Side-chain chemistry at a nanobody interface with an AMP-binding enzyme domain

A surface that mixes nonpolar, polar and charged groups poses a problem of balance: a binder must cover hydrocarbon while compensating the polar atoms from which it displaces water. The site considered here, on an AMP-binding enzyme C-terminal domain-containing protein from Burkholderiales, is such a surface, assembled from helix, strand and loop. The binder is a nanobody of 113 residues. Every structure and every effect on binding described here is computed, and none has been measured.

The target sequence is: MIEEPMHGHPAVALAAAVGRPDAHAGEVPAVYVQLRPGATATPAELQDWAQAHIVERAAWPKEVKILPTLPTTPVGKIFKPALTDMEIESVVQDEARSAGISLRSCSVLRDPQRGIVVRWAADQDDGALAQRLGRFTFQTERV

The starting nanobody is: QVQLQESGGGLVQPGGSLRLSCAASGTLSLSSYVGWYRQAPGKERELVASIDGVGSTKYAESVEGRFTISRDNVKNTLYLQMNSLKPEDTAMYYCRDYRTDSWGQGTQVTVSS

Backbone model:
Amino acid sequence: MIEEPMHGHPAVALAAAVGRPDAHAGEVPAVYVQLRPGATATPAELQDWAQAHIVERAAWPKEVKILPTLPTTPVGKIFKPALTDMEIESVVQDEARSAGISLRSCSVLRDPQRGIVVRWAADQDDGALAQRLGRFTFQTERV
Amino acid sequence: QVQLQESGGGLVQPGGSLRLSCAASGTLSLSSYVGWYRQAPGKERELVASIDGVGSTKYAESVEGRFTISRDNVKNTLYLQMNSLKPEDTAMYYCRDYRTDSWGQGTQVTVSS
Repeated sequence: MIEEPMHGHPAVALAAAVGRPDAHAGEVPAVYVQLRPGATATPAELQDWAQAHIVERAAWPKEVKILPTLPTTPVGKIFKPALTDMEIESVVQDEARSAGISLRSCSVLRDPQRGIVVRWAADQDDGALAQRLGRFTFQTERV
Repeated sequence: QVQLQESGGGLVQPGGSLRLSCAASGTLSLSSYVGWYRQAPGKERELVASIDGVGSTKYAESVEGRFTISRDNVKNTLYLQMNSLKPEDTAMYYCRDYRTDSWGQGTQVTVSS
């Protein structure tokens, strides 16, 4: 639905769609692209392409991000968990900024029993970030 | 907004070594996907090395075998070890955080006799 239309763009070598955590919708689409060698394109150009070629408006990505390479498994398949982790980190840092909190660290762990766990550290200790992060489906730990 | 600060540049003779550092400050830490770029006078900014979200590294062909990218998650610092430096490596070096598309102000590396 998302990846196939993105591969239609002449500059795109690889495209991967992942979910970005969203407090309202649970998650929304995010798209990562690796360009062909020597090709140029901007995130805005690729976003315009997505809107022109993805029929379902709810599947339109909020943004398209360009990486030098998409992370892959040892056998060369795109490793979407790494991209999902980047989206989770982005959400946590956006929420920290909105709460006026400076993060010292943020990491995503995949725990067999708890699922996705975000560990974060900050110098401020007022509980505001923990409360804001409770609106998302991932677990959090202050370290 | 990540604020990135590069350091470690300087003047060095051909064959010499330098280690660049990039520290994040402000409200954000370095993301899982980070890298180094450089821009020589009159040229476009080019990728030098990157670490992706699974820890895999990528190097420009011109620096492979001579440069090593690494990070220290405790210090929240990205490094570029540059060995066997050549005059062609002369450039302003920038670190980049791909999550926020943030850049530092750069640190100058000059390789000359």

Residues are numbered sequentially along each chain, without an antibody numbering scheme. All substitutions are in the binder, and each mutant is made from and compared with the incumbent, the best design so far.

Tyr33Thr, in CDR1, is a probable large impairment of binding. The tyrosine lies against target Leu67, Pro68 and Met86 and hydrogen-bonds to the side chain and backbone of target Thr69. With threonine, the binder cannot be placed reliably. Threonine retains a hydroxyl but presumably has neither the reach nor the surface to replace the ring.

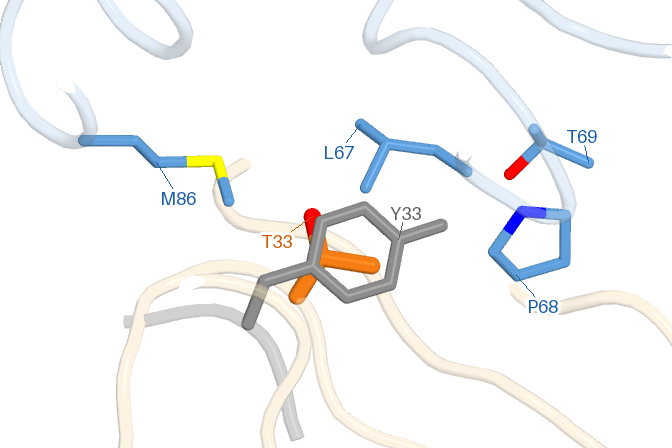
Tyr33Thr is shown with the old side chain in gray, the new one in orange, and target Leu67, Pro68, Thr69 and Met86 in blue. Here and below, any dashes link polar atoms that lie close in one sampled model; the description keeps to bonds found in a majority of the models.

Thr27Ile/Tyr98Phe is likely detrimental to binding relative to the incumbent. Binder Thr27, in CDR1, rests on target Ser102, and binder Tyr98, in CDR3, on target Leu67 and Pro68. Each substitution removes a hydroxyl, but the mutant yields no dependable model, and the loss cannot be assigned to either.

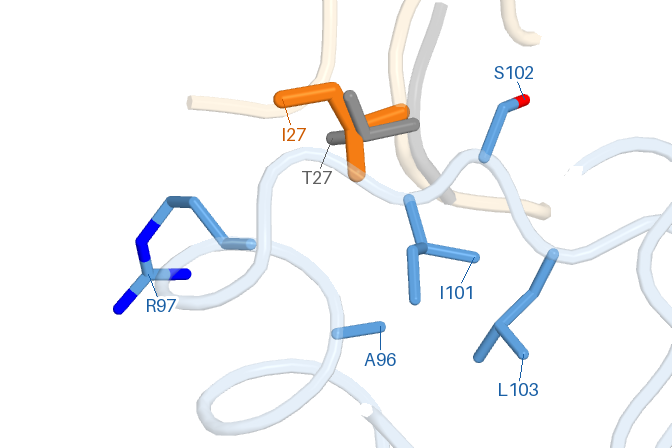
Thr27Ile is shown with target Ala96, Arg97, Ile101, Ser102 and Leu103.

Gly26His/Asp52Thr counts as a predicted loss for binding. Binder Gly26, in CDR1, only grazes target Ser102, while binder Asp52, in CDR2, meets target Pro71. One substitution restricts a flexible backbone and the other removes a charge, but the mutant's placement is too uncertain to show which matters.

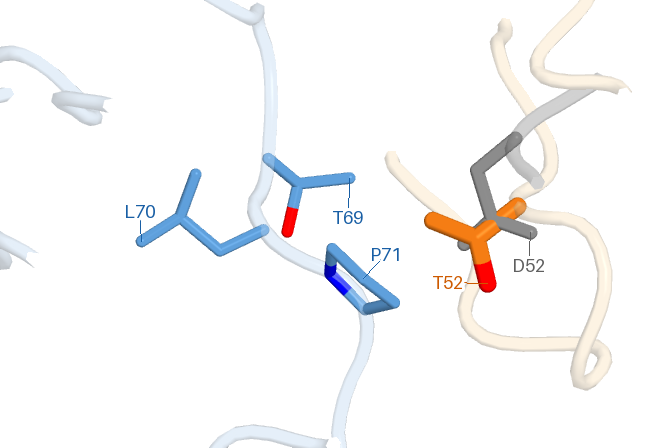
Asp52Thr is shown with target Thr69, Leu70 and Pro71.

Arg99Ile likely favors complex formation by a wide margin, and this mutant becomes the incumbent. The CDR3 arginine lies along the target helix at Glu89, Ser90 and Gln93, forming a salt bridge with Glu89. Isoleucine gives up that bridge and covers target Met86, Glu89 and Ser90. Binder Ser32 now hydrogen-bonds to target Glu89 and binder Thr100 meets target Gln93, although binder Asp52 and Val54 leave target Pro71 and Phe79, respectively. A compact nonpolar side chain may suit this helix better than a flexible cation that is costly to desolvate, especially when the glutamate finds another partner.

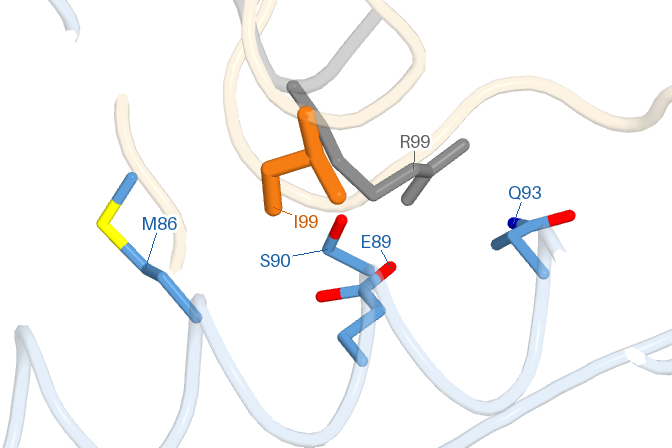
Arg99Ile is shown with target Met86, Glu89, Ser90 and Gln93.

Ser31Leu/Tyr98Lys would, on this prediction, make binding much weaker. Binder Ser31, in CDR1, has only marginal contact with target Glu89, whereas binder Tyr98 covers target Leu67 and Pro68. No reliable complex emerges. A charge against those nonpolar residues is a plausible cause, though the new leucine may contribute.

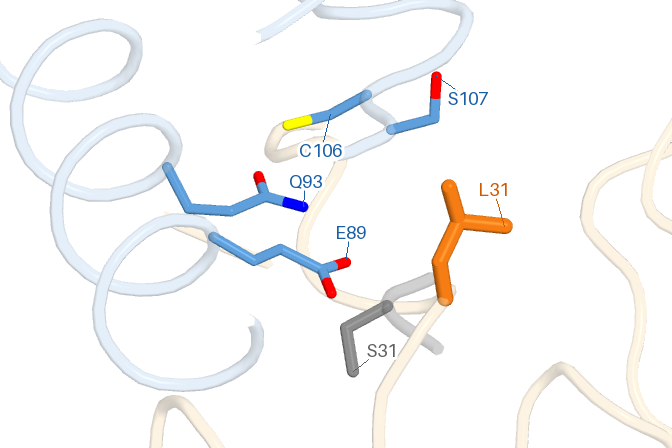
Ser31Leu, laid onto the earlier design's pose, is shown with target Glu89, Gln93, Cys106 and Ser107.

Asp52Tyr is a probable improvement in binding and is carried forward. In the incumbent the aspartate has no persistent partner, whereas tyrosine reaches target Ala82 and Met86. The gain plausibly comes from exchanging an idle charge for a ring that covers nonpolar helix surface.

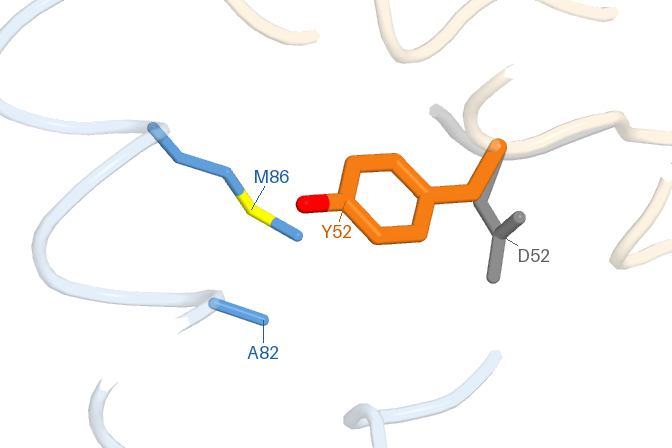
Asp52Tyr is shown with target Ala82 and Met86.

Ser29Ile/Tyr98Lys is likely to be highly detrimental to binding. In the incumbent, the backbone of CDR1 Ser29 hydrogen-bonds to target Gln93, and binder Tyr98 still covers target Leu67 and Pro68. The mutant has no trustworthy bound arrangement. Its lysine is shared with an earlier large loss, which casts suspicion on that substitution without isolating it.

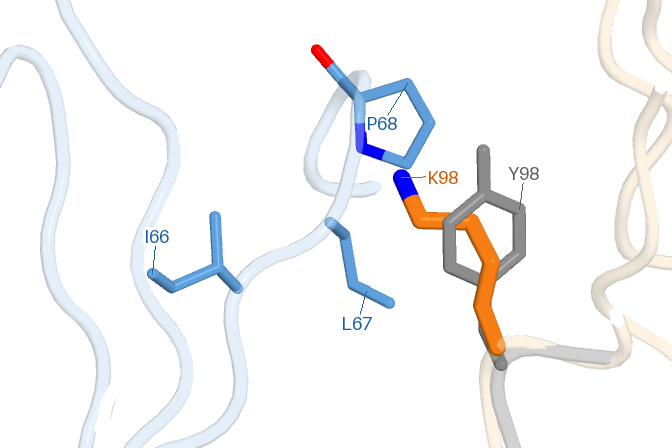
Tyr98Lys, laid onto the earlier design's pose, is shown with target Ile66, Leu67 and Pro68.

Ser32Lys ranks as a heavy loss for predicted binding. The CDR1 serine hydrogen-bonds to target Glu89 through both backbone and side chain. Lysine merely brushes target Asp85 and Glu89, and binder Tyr52 loses target Ala82. Complementary charge appears to be a poor substitute for short, well-aligned hydrogen bonds.

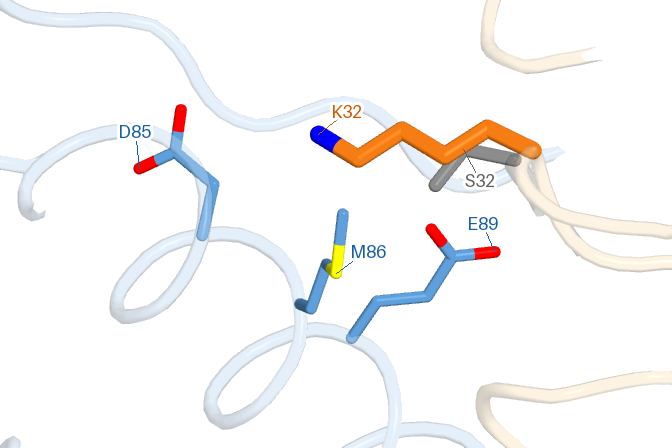
Ser32Lys is shown with target Asp85, Met86 and Glu89.

Thr27Arg likely leaves complex formation about the same, and the incumbent stands. The threonine at this stage rests against target Gly100 and Ile101. Arginine instead forms a salt bridge with target Asp123 but also approaches target Arg104, so attraction and repulsion may roughly cancel.

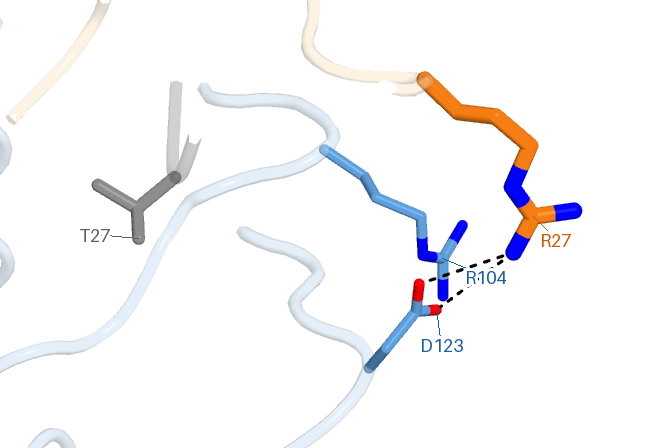
Thr27Arg is shown with target Arg104 and Asp123, the old binder being laid onto the new pose.

Tyr52Arg is predicted to make binding much weaker. Where tyrosine covers target Ala82 and Met86, arginine contacts target Pro71 and Met86 and hydrogen-bonds to target Thr69. The new bond apparently cannot repay the loss of the ring and the placement of a charge on a largely nonpolar patch.

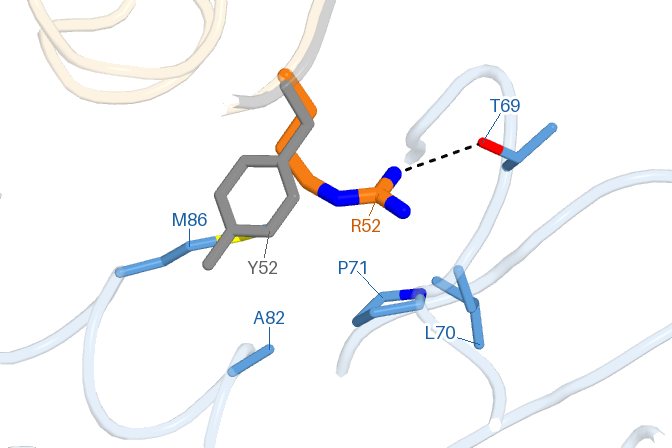
Tyr52Arg is shown with target Thr69, Leu70, Pro71, Ala82 and Met86.

Leu28His, in CDR1, is a probable improvement in binding and passes into the incumbent. Leucine simply leans on target Gln93. Histidine hydrogen-bonds to that glutamine and to the backbone of target Leu103, and it lies against target Ser102 and Leu103. Its own backbone bonds to target Ser102, an interaction that binder Gly26 loses in this model. Able to donate and accept hydrogen bonds, imidazole seems better matched to this polar region than hydrocarbon.

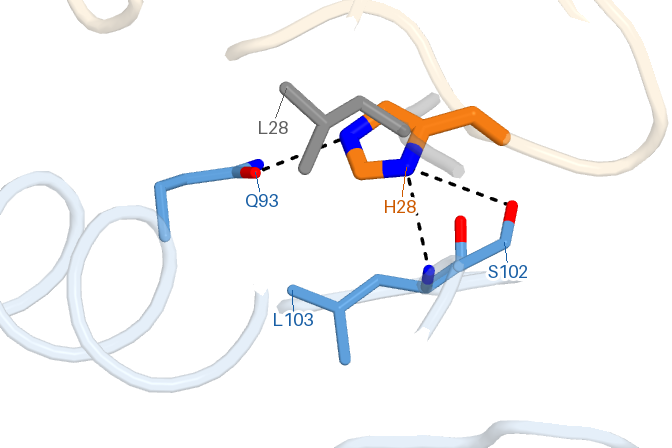
Leu28His is shown with target Gln93, Ser102 and Leu103, the old binder being laid onto the new pose.

Ser56Ile, in CDR2, is likely detrimental to binding relative to the incumbent. Neither residue makes lasting contact with the target, so the contacts do not explain the result.

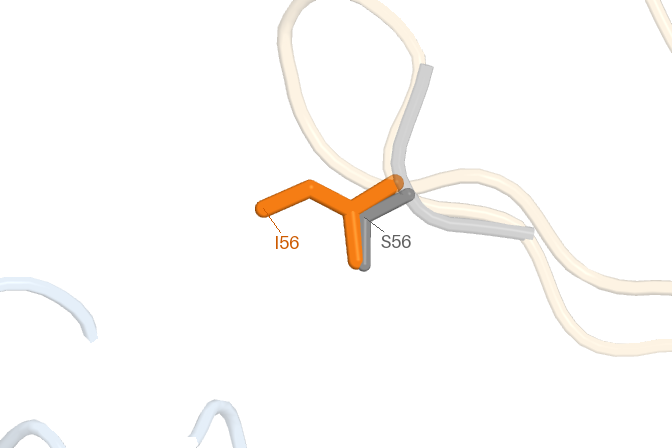
Ser56Ile is shown with no target residue close enough to be drawn.

Tyr98Leu amounts to a large predicted loss for binding. The ring that covers target Leu67 and Pro68 is removed, and the complex can no longer be modelled with confidence. Since leucine is also nonpolar, hydrophobicity alone appears insufficient here.

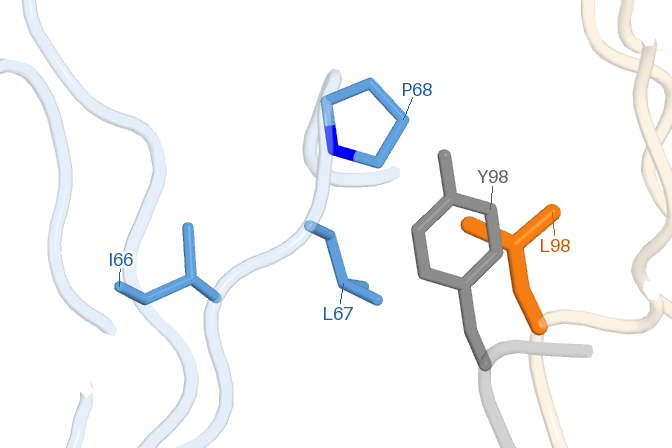
Tyr98Leu is shown with target Ile66, Leu67 and Pro68.

Tyr98Ile likely disfavors complex formation strongly. Isoleucine keeps the contact with target Pro68 but loses Leu67. The disturbance also spreads: binder His28 no longer rests on target Leu103, binder Tyr33 loses a hydrogen bond to target Thr69, and binder Tyr52 loses the contact it has in the incumbent with target Pro71. The long, flat tyrosine may therefore help seat the whole nanobody.

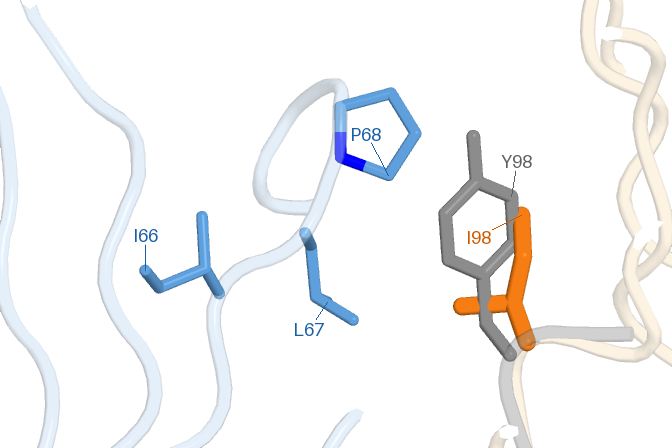
Tyr98Ile is shown with target Ile66, Leu67 and Pro68.

Ser32His would, as modelled, make binding much weaker. Histidine touches target Glu89 and still hydrogen-bonds to it, but the bond from the binder backbone is gone. Binder His28 also loses its bond to target Gln93 and its bonding and packing with target Leu103. Together with the lysine result, this suggests that a large residue at position 32 displaces its neighbors.

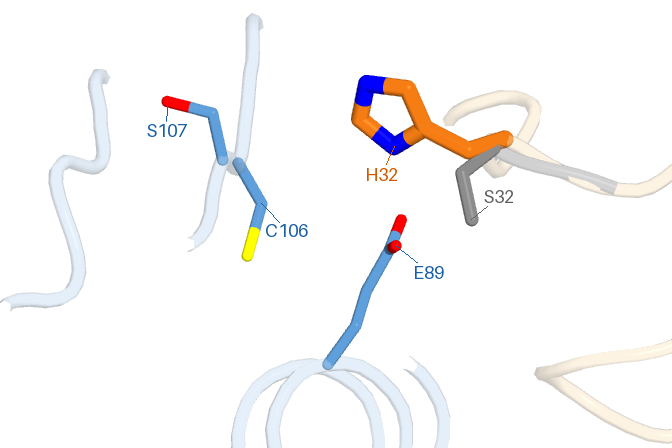
Ser32His is shown with target Glu89, Cys106 and Ser107.

Thr27Gln/Ser31Gly is a probable improvement in binding, and both substitutions are retained. The threonine, by now resting on target Arg104, gives way to a glutamine that only skims target Ser102, Leu103 and Arg104. Binder position 31 stays at the fringe of target Glu89. The new contacts arise at binder Ser29, which gains a hydrogen bond to target Gln93 and packing against target Ser105. CDR1 may be settling differently, but neither substitution can be credited alone.

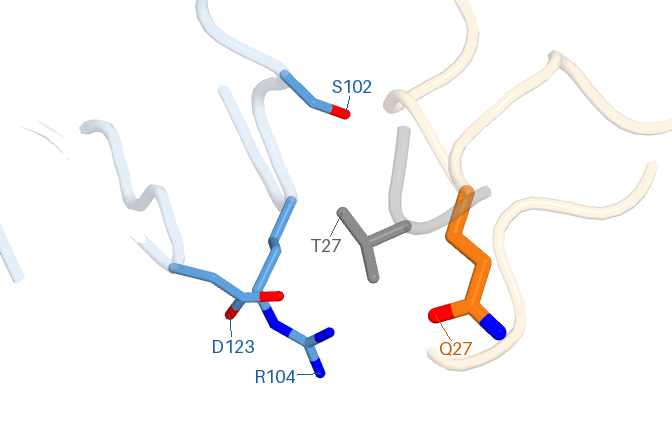
Thr27Gln is shown with target Ser102, Arg104 and Asp123.

Ser29Asp is likely neutral for binding and is not adopted. Aspartate keeps the serine's backbone pairing with target Leu103 and its contact with target Ser105. It adds packing against target Leu103 and Arg104 and a hydrogen bond to the backbone of target Cys106, while binder His28 gains a bond to target Ser102. These additions may be offset by the lost bond to target Gln93 and by the nearby negative charge of target Glu89.

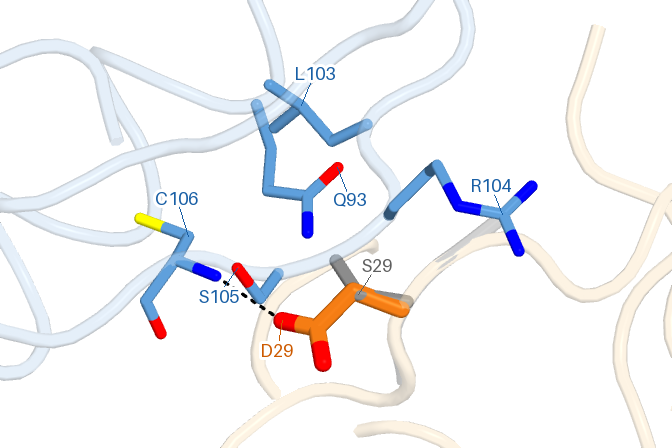
Ser29Asp is shown with target Gln93, Leu103, Arg104, Ser105 and Cys106.

The best design overall is Thr27Gln/Leu28His/Ser31Gly/Asp52Tyr/Arg99Ile. It is predicted to bind far better than the starting nanobody, and its interface is modelled with confidence.

Its sequence is: QVQLQESGGGLVQPGGSLRLSCAASGQHSLGSYVGWYRQAPGKERELVASIYGVGSTKYAESVEGRFTISRDNVKNTLYLQMNSLKPEDTAMYYCRDYITDSWGQGTQVTVSS

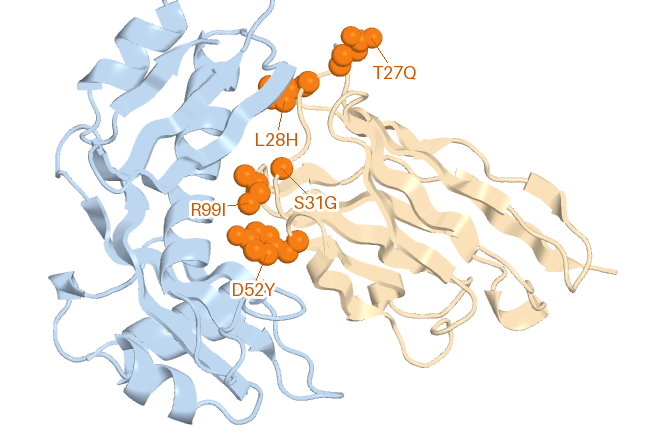
The whole final complex is shown with the target in pale blue, the binder in pale orange, and the side chains that differ from the start as orange spheres.

The predictions favor a binder that covers the target's nonpolar surface with uncharged side chains, chiefly rings. Binder Tyr33 and Tyr98 lie over target Leu67 and Pro68, with the former also bonding to target Thr69. Binder Tyr52 covers target Pro71, Ala82 and Met86, and a compact hydrophobe at binder position 99 fits the adjoining helix surface. On the polar side they favor well-placed hydrogen bonds: a small serine at binder position 32 for target Glu89, and binder His28 and Ser29 for target Gln93 and the Leu103 backbone. Binder Gln27 and Gly31 are supported only as a pair.

The same predictions argue against smaller or aliphatic replacements for the tyrosines at binder positions 33 and 98, bulk at 32, arginine at 52 or 99, and isoleucine at 56. Charges added at binder positions 27 and 29, each near a like charge on the target, bring no expected benefit. At this site, shape and hydrogen-bond geometry appear to contribute more to predicted binding than charge pairing does.